Biochemist: The target is a MarR family transcriptional regulator from Leptonema illini.

Target sequence: MIELKDFPDRQTIESFRKRFKEMDQSALEAWLALLQISAGLEEDLNRFLLERELQQSRFFILILLMRHPAGMTLSQLARGIGVSNPTMTGLVSRMERDGYVHRRDSPHSRREALVSITQEGNLLMEKTLPAHYKRISAIFSEMSKAERTQLQGLLKKIAVA

Starting minibinder: ERPLGRFSPFFRDFLDEFFERYGNNRRYDRYRDLYDRGRFTLRDLDDLFDLDDEPLFFFVDFVLERYGDDGIYEYWDFLDR

Structure prediction before any mutation:
């Protein structure tokens, strides 16, 4: 996926508005701000995980499995982190080899394994999640709880399919 | 030990494309150097897949593009040995 890293300044946007009457400047500026922050949050998460030698896919898989102690199928996991079923099969196979998850027969599908987190996987996440949550708190430290709630409400108004 | 020189041309094509695509990523420098010197092994490939998500995701796309779903499971079995 290509990411725009060179964001236009206000002067450039205003110049383009003269050429393109369809431009809603405030909407475009809000859209650019959200893209920039989203990219920054993603990069920040990647740095945090790389320092701990933990792949992002494993981090999210373990979080999902902690939420679903009874287990999740490979298809459910694949949808949960946005990867294909073949990709998830490979990820889970490697995580099982490394002792972080366990596969067993699914009560809902004989063809699809049910995946659950192991004790070793839980211990890894117990060491990782406190720092992760502190990092998120620091990111939002300049916003009050009321402002965070307001932000959530505003974001819900954005109509993306 | 599973020496890289015993692989099909497929793995060499994969690594050529991967290192070209991610040439600016310093995280892969050690593995690129090993590959360029002819010292890259099956263990190095396995370690590369565990380094971060990009090598495995790129590999899956590479195989799916050429061989479809059935091909990728065959390569997972090979790598797990």
């Amino acid at each position: 996926m290509i990411e725009l890293k060179d964001f236009p300044d206000r002067q450039t946007i205003e110049s383009f508005r003269k050429r393109f009457k369809e431009m809603d400047q405030s909407a475009l500026e809000a859209w650019l701000a959200l893209l920039q922050i989203s990219a920054g949050l993603e990069e920040d998460l990647n740095r945090f995980l790389l320092e701990r030698e933990l792949q992002q896919s494993r981090f999210f898989i373990l979080i999902l499995l902690m939420r679903h102690p009874a287990g999740m199928t490979l298809s459910q996991l694949a949808r949960g982190i946005g990867v294909s079923n073949p990709t998830m099969t490979g990820l889970v196979s490697r995580m099982e080899r490394d002792g972080y998850v366990h596969r067993r027969d699914s009560p809902h599908s004989r063809r699809e394994a049910l995946v659950s987190i192991t004790q070793e996987g839980n211990l890894l996440m117990e060491k990782t999640l406190p720092a992760h949550y502190k990092r998120i708190s620091a990111i939002f430290s300049e916003m009050s709880k009321a402002e965070r709630t307001q932000l959530q409400g505003l974001l819900k108004k954005i109509a993306v399919a | 030990e599973r020496p890289l020189g015993r692989f099909s041309p497929f793995f060499r094509d994969f690594l050529d494309e991967f290192f070209e695509r991610y040439g600016n990523n310093r995280r892969y420098d050690r593995y690129r150097d090993l590959y360029d010197r002819g010292r890259f092994t099956l263990r190095d490939l396995d370690d590369l897949f565990d380094l971060d998500d990009e090598p495995l995701f790129f590999f899956v796309d590479f195989v799916l593009e050429r061989y479809g779903d059935d091909g990728i499971y065959e390569y997972w079995d090979f790598l797990d040995r």

Structural biologist: Every structure and outcome here is a computer prediction, not a laboratory measurement.

Biochemist: The first variant combines Phe49→Leu and Asp80→Gln in the binder. Phe49 rests against target Arg94, and Asp80 hydrogen-bonds to target Ser93. What happens?

Structural biologist: It ranks about the same, so the starting design stays. Leu49 only grazes Arg94, Gln80 contacts Ser93 without the hydrogen bond, and binder Asp50 now leans on Arg94. Either these shifts matter little or they cancel.

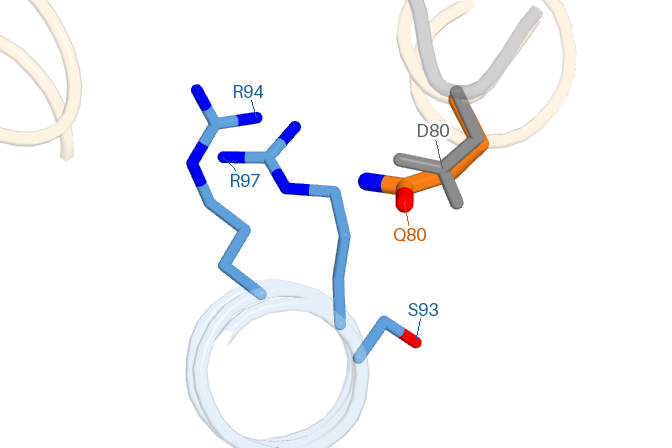
Asp80→Gln near target Ser93, Arg94 and Arg97, with the old side chain gray, the new one orange and target residues blue. Here and below, any dashes link polar atoms that lie close in one sampled model; the discussion ignores those that don't recur across predictions.

Biochemist: What about Phe11→Leu, in the binder's first helix? Phe11 has no lasting target contact.

Structural biologist: Computed binding is essentially unchanged, and we keep Phe11. Leucine makes no steady contact either, so the position probably lies outside the interface.

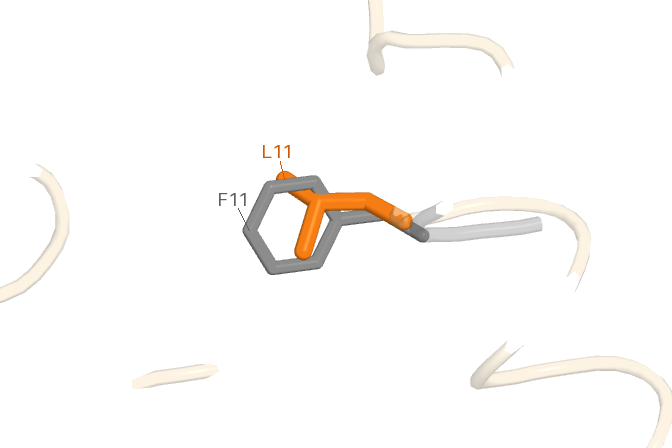
Phe11→Leu, with no target residue close enough to draw.

Biochemist: Binder Leu51, in the third helix, just brushes target Gln55. How does Leu51→Ser fare?

Structural biologist: The ranking holds level, and leucine stays. Serine brushes Gln55 too, while binder Tyr73 slips off target Pro86. Leucine's bulk seems to add little in this design.

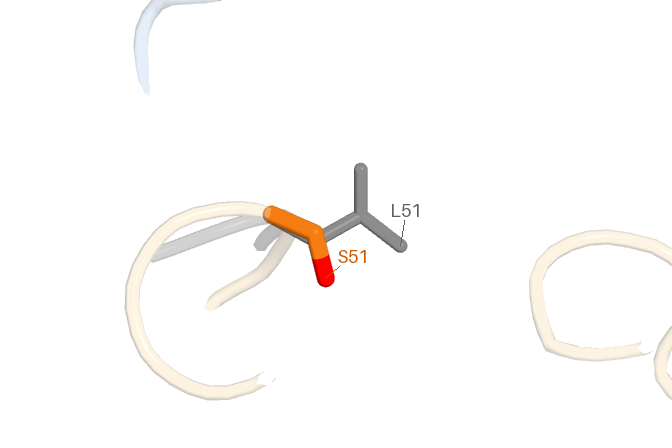
Leu51→Ser, with no target residue within drawing range.

Biochemist: Suppose Phe49→Leu is paired with Leu56→Phe. Phe49 lies against target Arg94, and Leu56, in the binder's fourth helix, against target Leu91.

Structural biologist: That ranks better and becomes the best design so far. Leu49 retains the Arg94 contact, while Phe56 spreads across target Thr87, Gly90, Leu91 and Arg94. Binder Asp50 also settles against Arg94, binder Phe57 meets target Ser57, and the binder's Leu51 backbone hydrogen-bonds to target Gln55. The ring plausibly fills the space over glycine, which has no side chain, though neither replacement is tested alone.

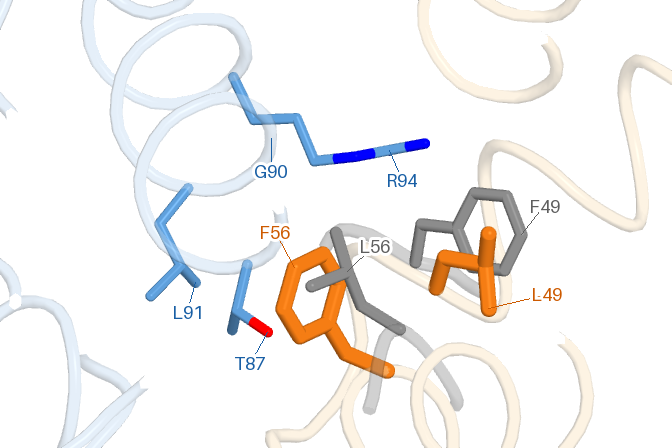
Leu56→Phe and Phe49→Leu beside target Thr87, Gly90, Leu91 and Arg94.

Biochemist: Building on that, what does Asp50→Pro do? Binder Asp50 forms salt bridges with target Arg94 and Arg97 and a backbone hydrogen bond to target Gln55, but sits near the like charge of target Asp98.

Structural biologist: Computed binding goes down sharply, so we retain aspartate. The binder can no longer be placed reliably. Proline removes the charge that pairs with the arginines and may also distort the third helix.

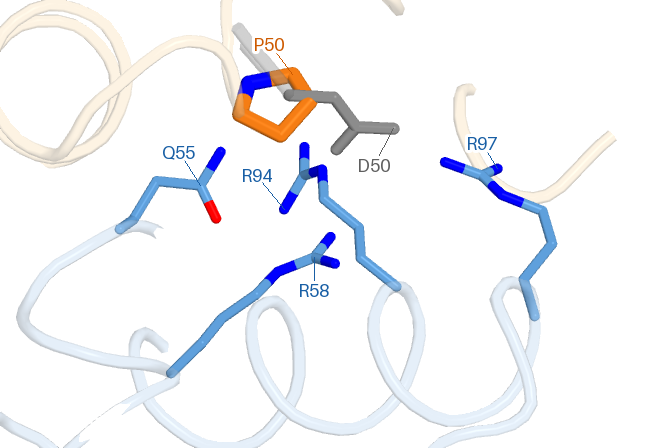
Asp50→Pro with target Gln55, Arg58, Arg94 and Arg97.

Biochemist: Take Asp53→Leu with Phe56→Arg. Binder Asp53 hydrogen-bonds to target Ser57 and the backbone of target Gln56 and Ser57, while binder Phe56 covers the patch around target Gly90.

Structural biologist: The pair ranks far worse and is dropped. No dependable binding arrangement emerges. Leucine's side chain cannot hydrogen-bond, and arginine would bring positive charge near target Arg94, so either could be responsible.

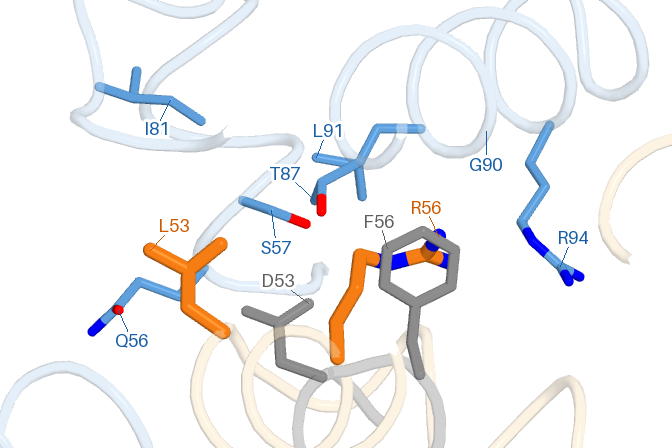
Phe56→Arg and Asp53→Leu with target Gln56, Ser57, Ile81, Thr87, Gly90, Leu91 and Arg94.

Biochemist: And Asp46→Ile? Binder Asp46 makes salt bridges with target Arg94 and Arg97, and its backbone hydrogen-bonds to Arg94.

Structural biologist: It is computed to be unfavorable, so Asp46 remains. Isoleucine finds no stable partner, binder Leu49 leaves Arg94, and a salt bridge between binder Asp77 and target Arg110 disappears. The arginines apparently want a negative charge here.

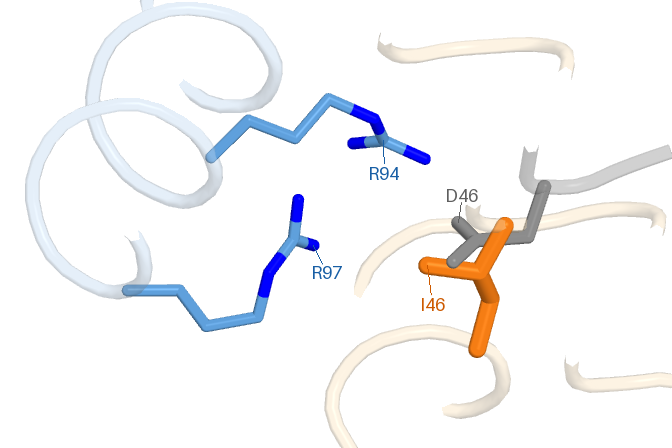
Asp46→Ile near target Arg94 and Arg97.

Biochemist: Arg27, in the binder's second helix, lies against target Leu50. What comes of Arg27→Met?

Structural biologist: This variant ranks worse and is set aside. Methionine still meets Leu50, but binder Leu49 and Asp50 stop nestling against target Arg94, and binder Leu51 loses its hydrogen bond. The local contact doesn't explain those changes.

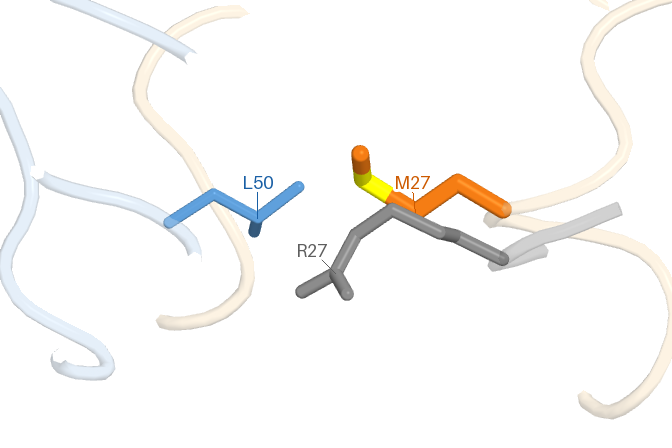
Arg27→Met beside target Leu50.

Biochemist: Consider Leu51→Ala with Tyr73→Gln. The binder's Leu51 backbone bonds to target Gln55. Tyr73, in its fifth helix, contacts target Pro86, Thr89 and Arg111, hydrogen-bonding to that arginine.

Structural biologist: Computed binding goes down, and neither is kept. Ala51 scarcely reaches Gln55, Gln73 only skims Thr89, and packing loosens at target Arg94 and Ser57. Losing a ring that suits proline's flat face may hurt, but the replacements can't be separated.

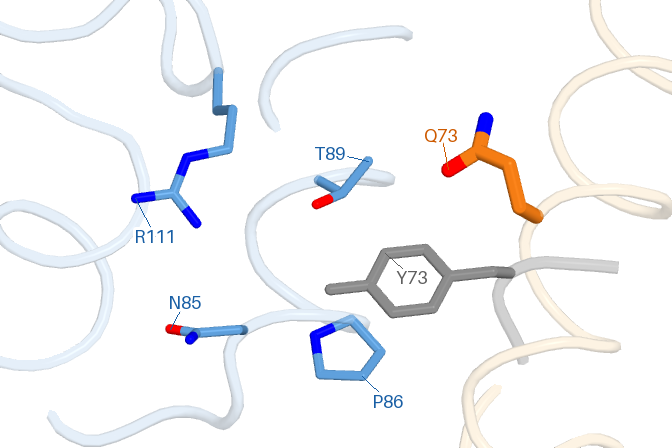
Tyr73→Gln with target Asn85, Pro86, Thr89 and Arg111.

Biochemist: Ile72, in that same binder helix, sits against target Pro86. How about Ile72→Arg?

Structural biologist: The variant ranks worse, so we pass on it. Arg72 holds no steady contact, binder Leu64 moves against Pro86, and contacts with target Arg94 and Gln55 thin out. A long, charged side chain seems a poor partner for the nonpolar proline ring.

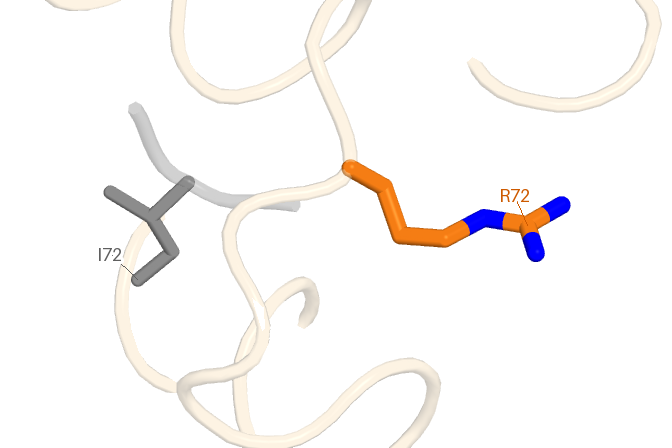
Ile72→Arg, with the old binder laid onto the new pose and no target residue near enough to draw.

Biochemist: What of Arg27→Phe together with Leu51→Tyr? Binder Arg27 touches target Leu50, and binder Leu51 has its backbone bond to target Gln55.

Structural biologist: Together they are computed to be unfavorable and aren't adopted. Each ring hardly touches its old partner, binder Leu49 comes off target Arg94, and binder Asp77 loses its salt bridge to target Arg110. Either rigid ring might fit awkwardly.

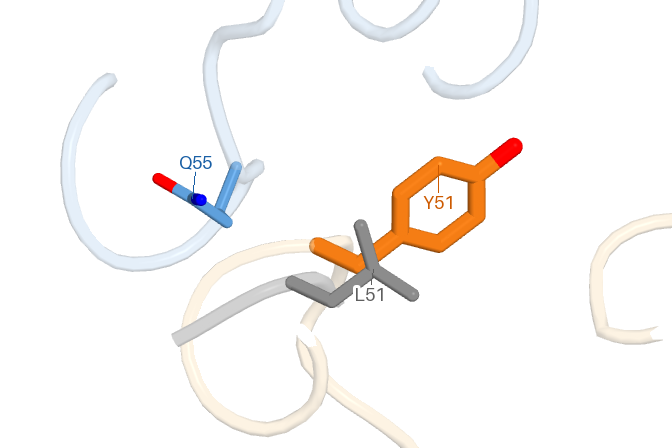
Leu51→Tyr beside target Gln55.

Biochemist: Binder Leu49 leans on target Arg94. What does Leu49→Gln give?

Structural biologist: Lower computed binding, so leucine stays. Gln49 only grazes Arg94, and binder hydrogen bonds to target Gln55 and Gln56 vanish, although binder Phe57 gains contact with target Leu91. The hydrocarbon stretch of Arg94 probably prefers a nonpolar neighbor.

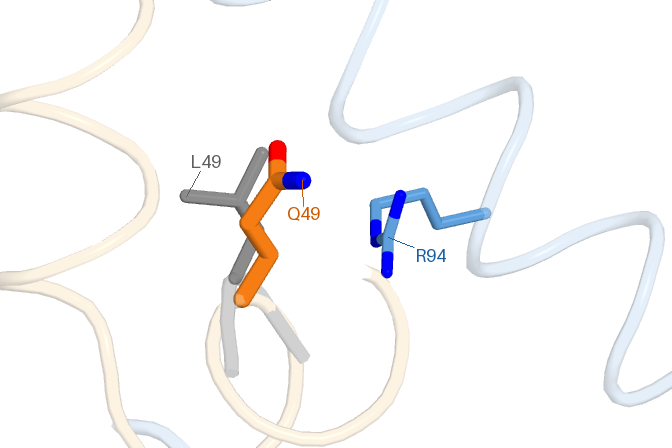
Leu49→Gln beside target Arg94.

Biochemist: Arg21, in the binder's first helix, hydrogen-bonds to the backbone of target Met1. And with Arg21→Gln?

Structural biologist: There is no real change in rank, and arginine is retained. Glutamine has no persistent contact, suggesting that this bond to the target's chain end is dispensable.

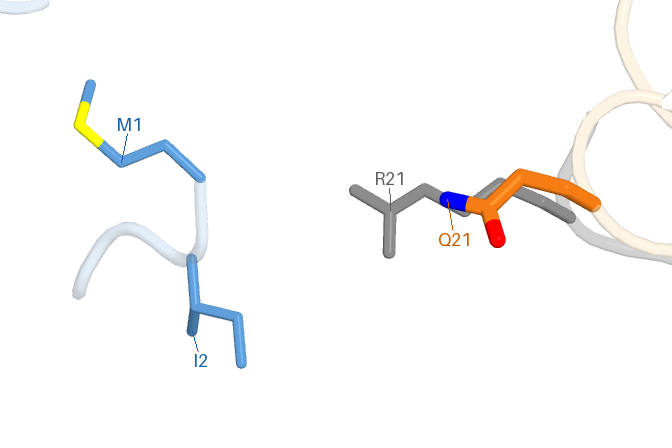
Arg21→Gln near target Met1 and Ile2.

Biochemist: How does Tyr73→Pro do? Binder Tyr73 has those contacts with target Pro86, Thr89 and Arg111.

Structural biologist: It ranks worse, leaving tyrosine in place. Pro73 makes no lasting contact, and interactions with target Arg94, Gln55 and Ser57 fall away. As with the glutamine variant, the missing aromatic ring may matter, and proline could also bend the helix.

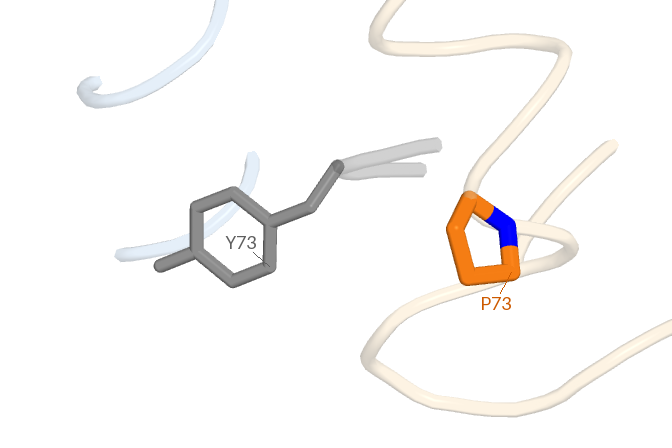
Tyr73→Pro, with the old binder overlaid on the new pose and no target residue close enough to show.

Biochemist: Now take Arg21→Met with Leu49→His. Binder Arg21 bonds to target Met1, and binder Leu49 rests on target Arg94.

Structural biologist: Computed binding falls, and both are discarded. Met21 has no steady partner, His49 hardly reaches Arg94, and binder hydrogen bonds to target Gln55 and Gln56 go. The separate glutamine variants point toward position 49 as the cause, without proving it.

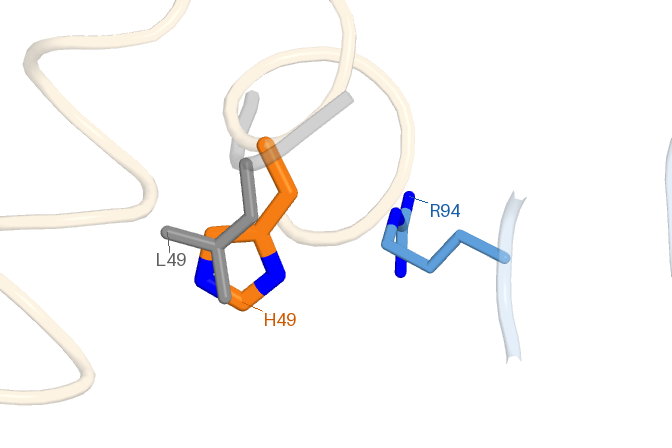
Leu49→His beside target Arg94.

Biochemist: What about Ile72→Val, where the binder's isoleucine meets target Pro86?

Structural biologist: It ranks far better and is now the best design so far. Valine still rests on Pro86, so the contacts don't explain the size of the gain. Being one carbon smaller, it may let the helix sit more comfortably.

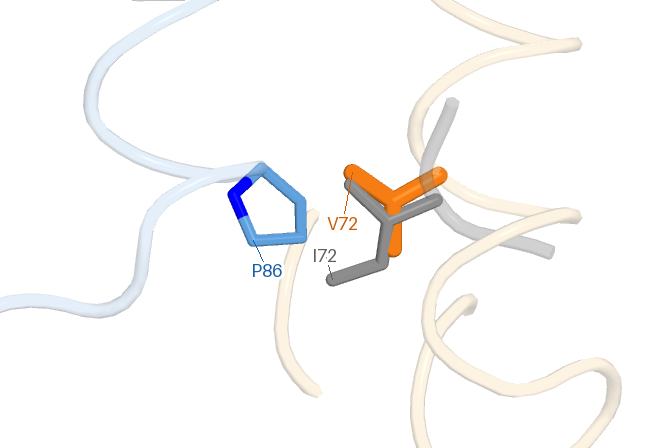
Ile72→Val beside target Pro86.

Biochemist: From there, what happens with Leu51→Phe and Asp80→Met? The binder's Leu51 backbone bonds to target Gln55, and its Asp80 to target Ser93.

Structural biologist: The combination is computed to be unfavorable and isn't carried forward. Phe51 merely brushes Gln55, while Met80 lies against target Ser93, Arg94 and Arg97. Both hydrogen bonds are gone, and the added packing apparently doesn't compensate, though either replacement could be the cause.

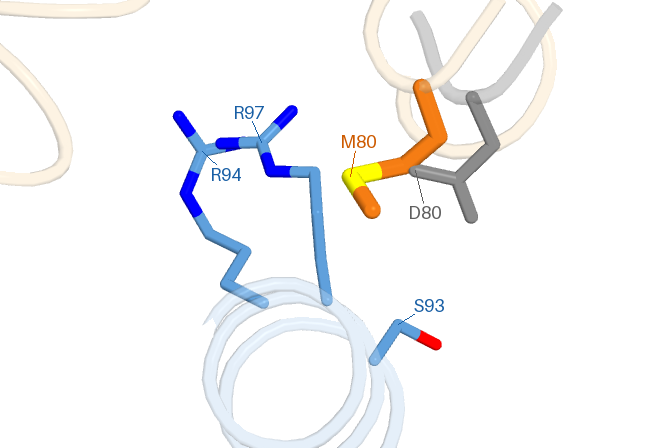
Asp80→Met with target Ser93, Arg94 and Arg97.

Biochemist: Which design is best overall?

Structural biologist: The one carrying Phe49→Leu, Leu56→Phe and Ile72→Val. It ranks far better than the start, and its interface is predicted with confidence.

Final sequence: ERPLGRFSPFFRDFLDEFFERYGNNRRYDRYRDLYDRGRFTLRDLDDLLDLDDEPFFFFVDFVLERYGDDGVYEYWDFLDR

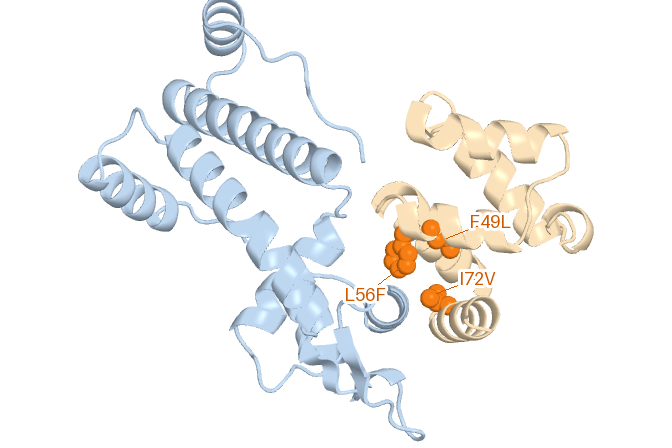
The whole final complex, with the target pale blue, the binder pale orange and side chains that differ from the start as orange spheres.

Biochemist: So what does this target want from a binder?

Structural biologist: The predictions favor negative charge at binder positions 46 and 50, facing target Arg94 and Arg97, and a hydrogen-bonding aspartate at 53 beside target Ser57. Around these they favor nonpolar packing: leucine at binder 49 against Arg94, phenylalanine at 56 over target Gly90 and Leu91, and a compact valine at 72 with tyrosine at 73 against target Pro86. The evidence for 53 and 56 comes only from paired replacements. Binder Phe57 and Trp76 also line the interface but are never varied, while positions 11 and 21 appear tolerant.

The predictions disfavor proline in the contacting helices, removal of the aspartates facing the arginines, a polar side chain at binder 49, and arginine at 72. Binder Arg27 is best left alone, as is Leu51 once its backbone reaches target Gln55, although replacements of 51 in that setting always come with another change.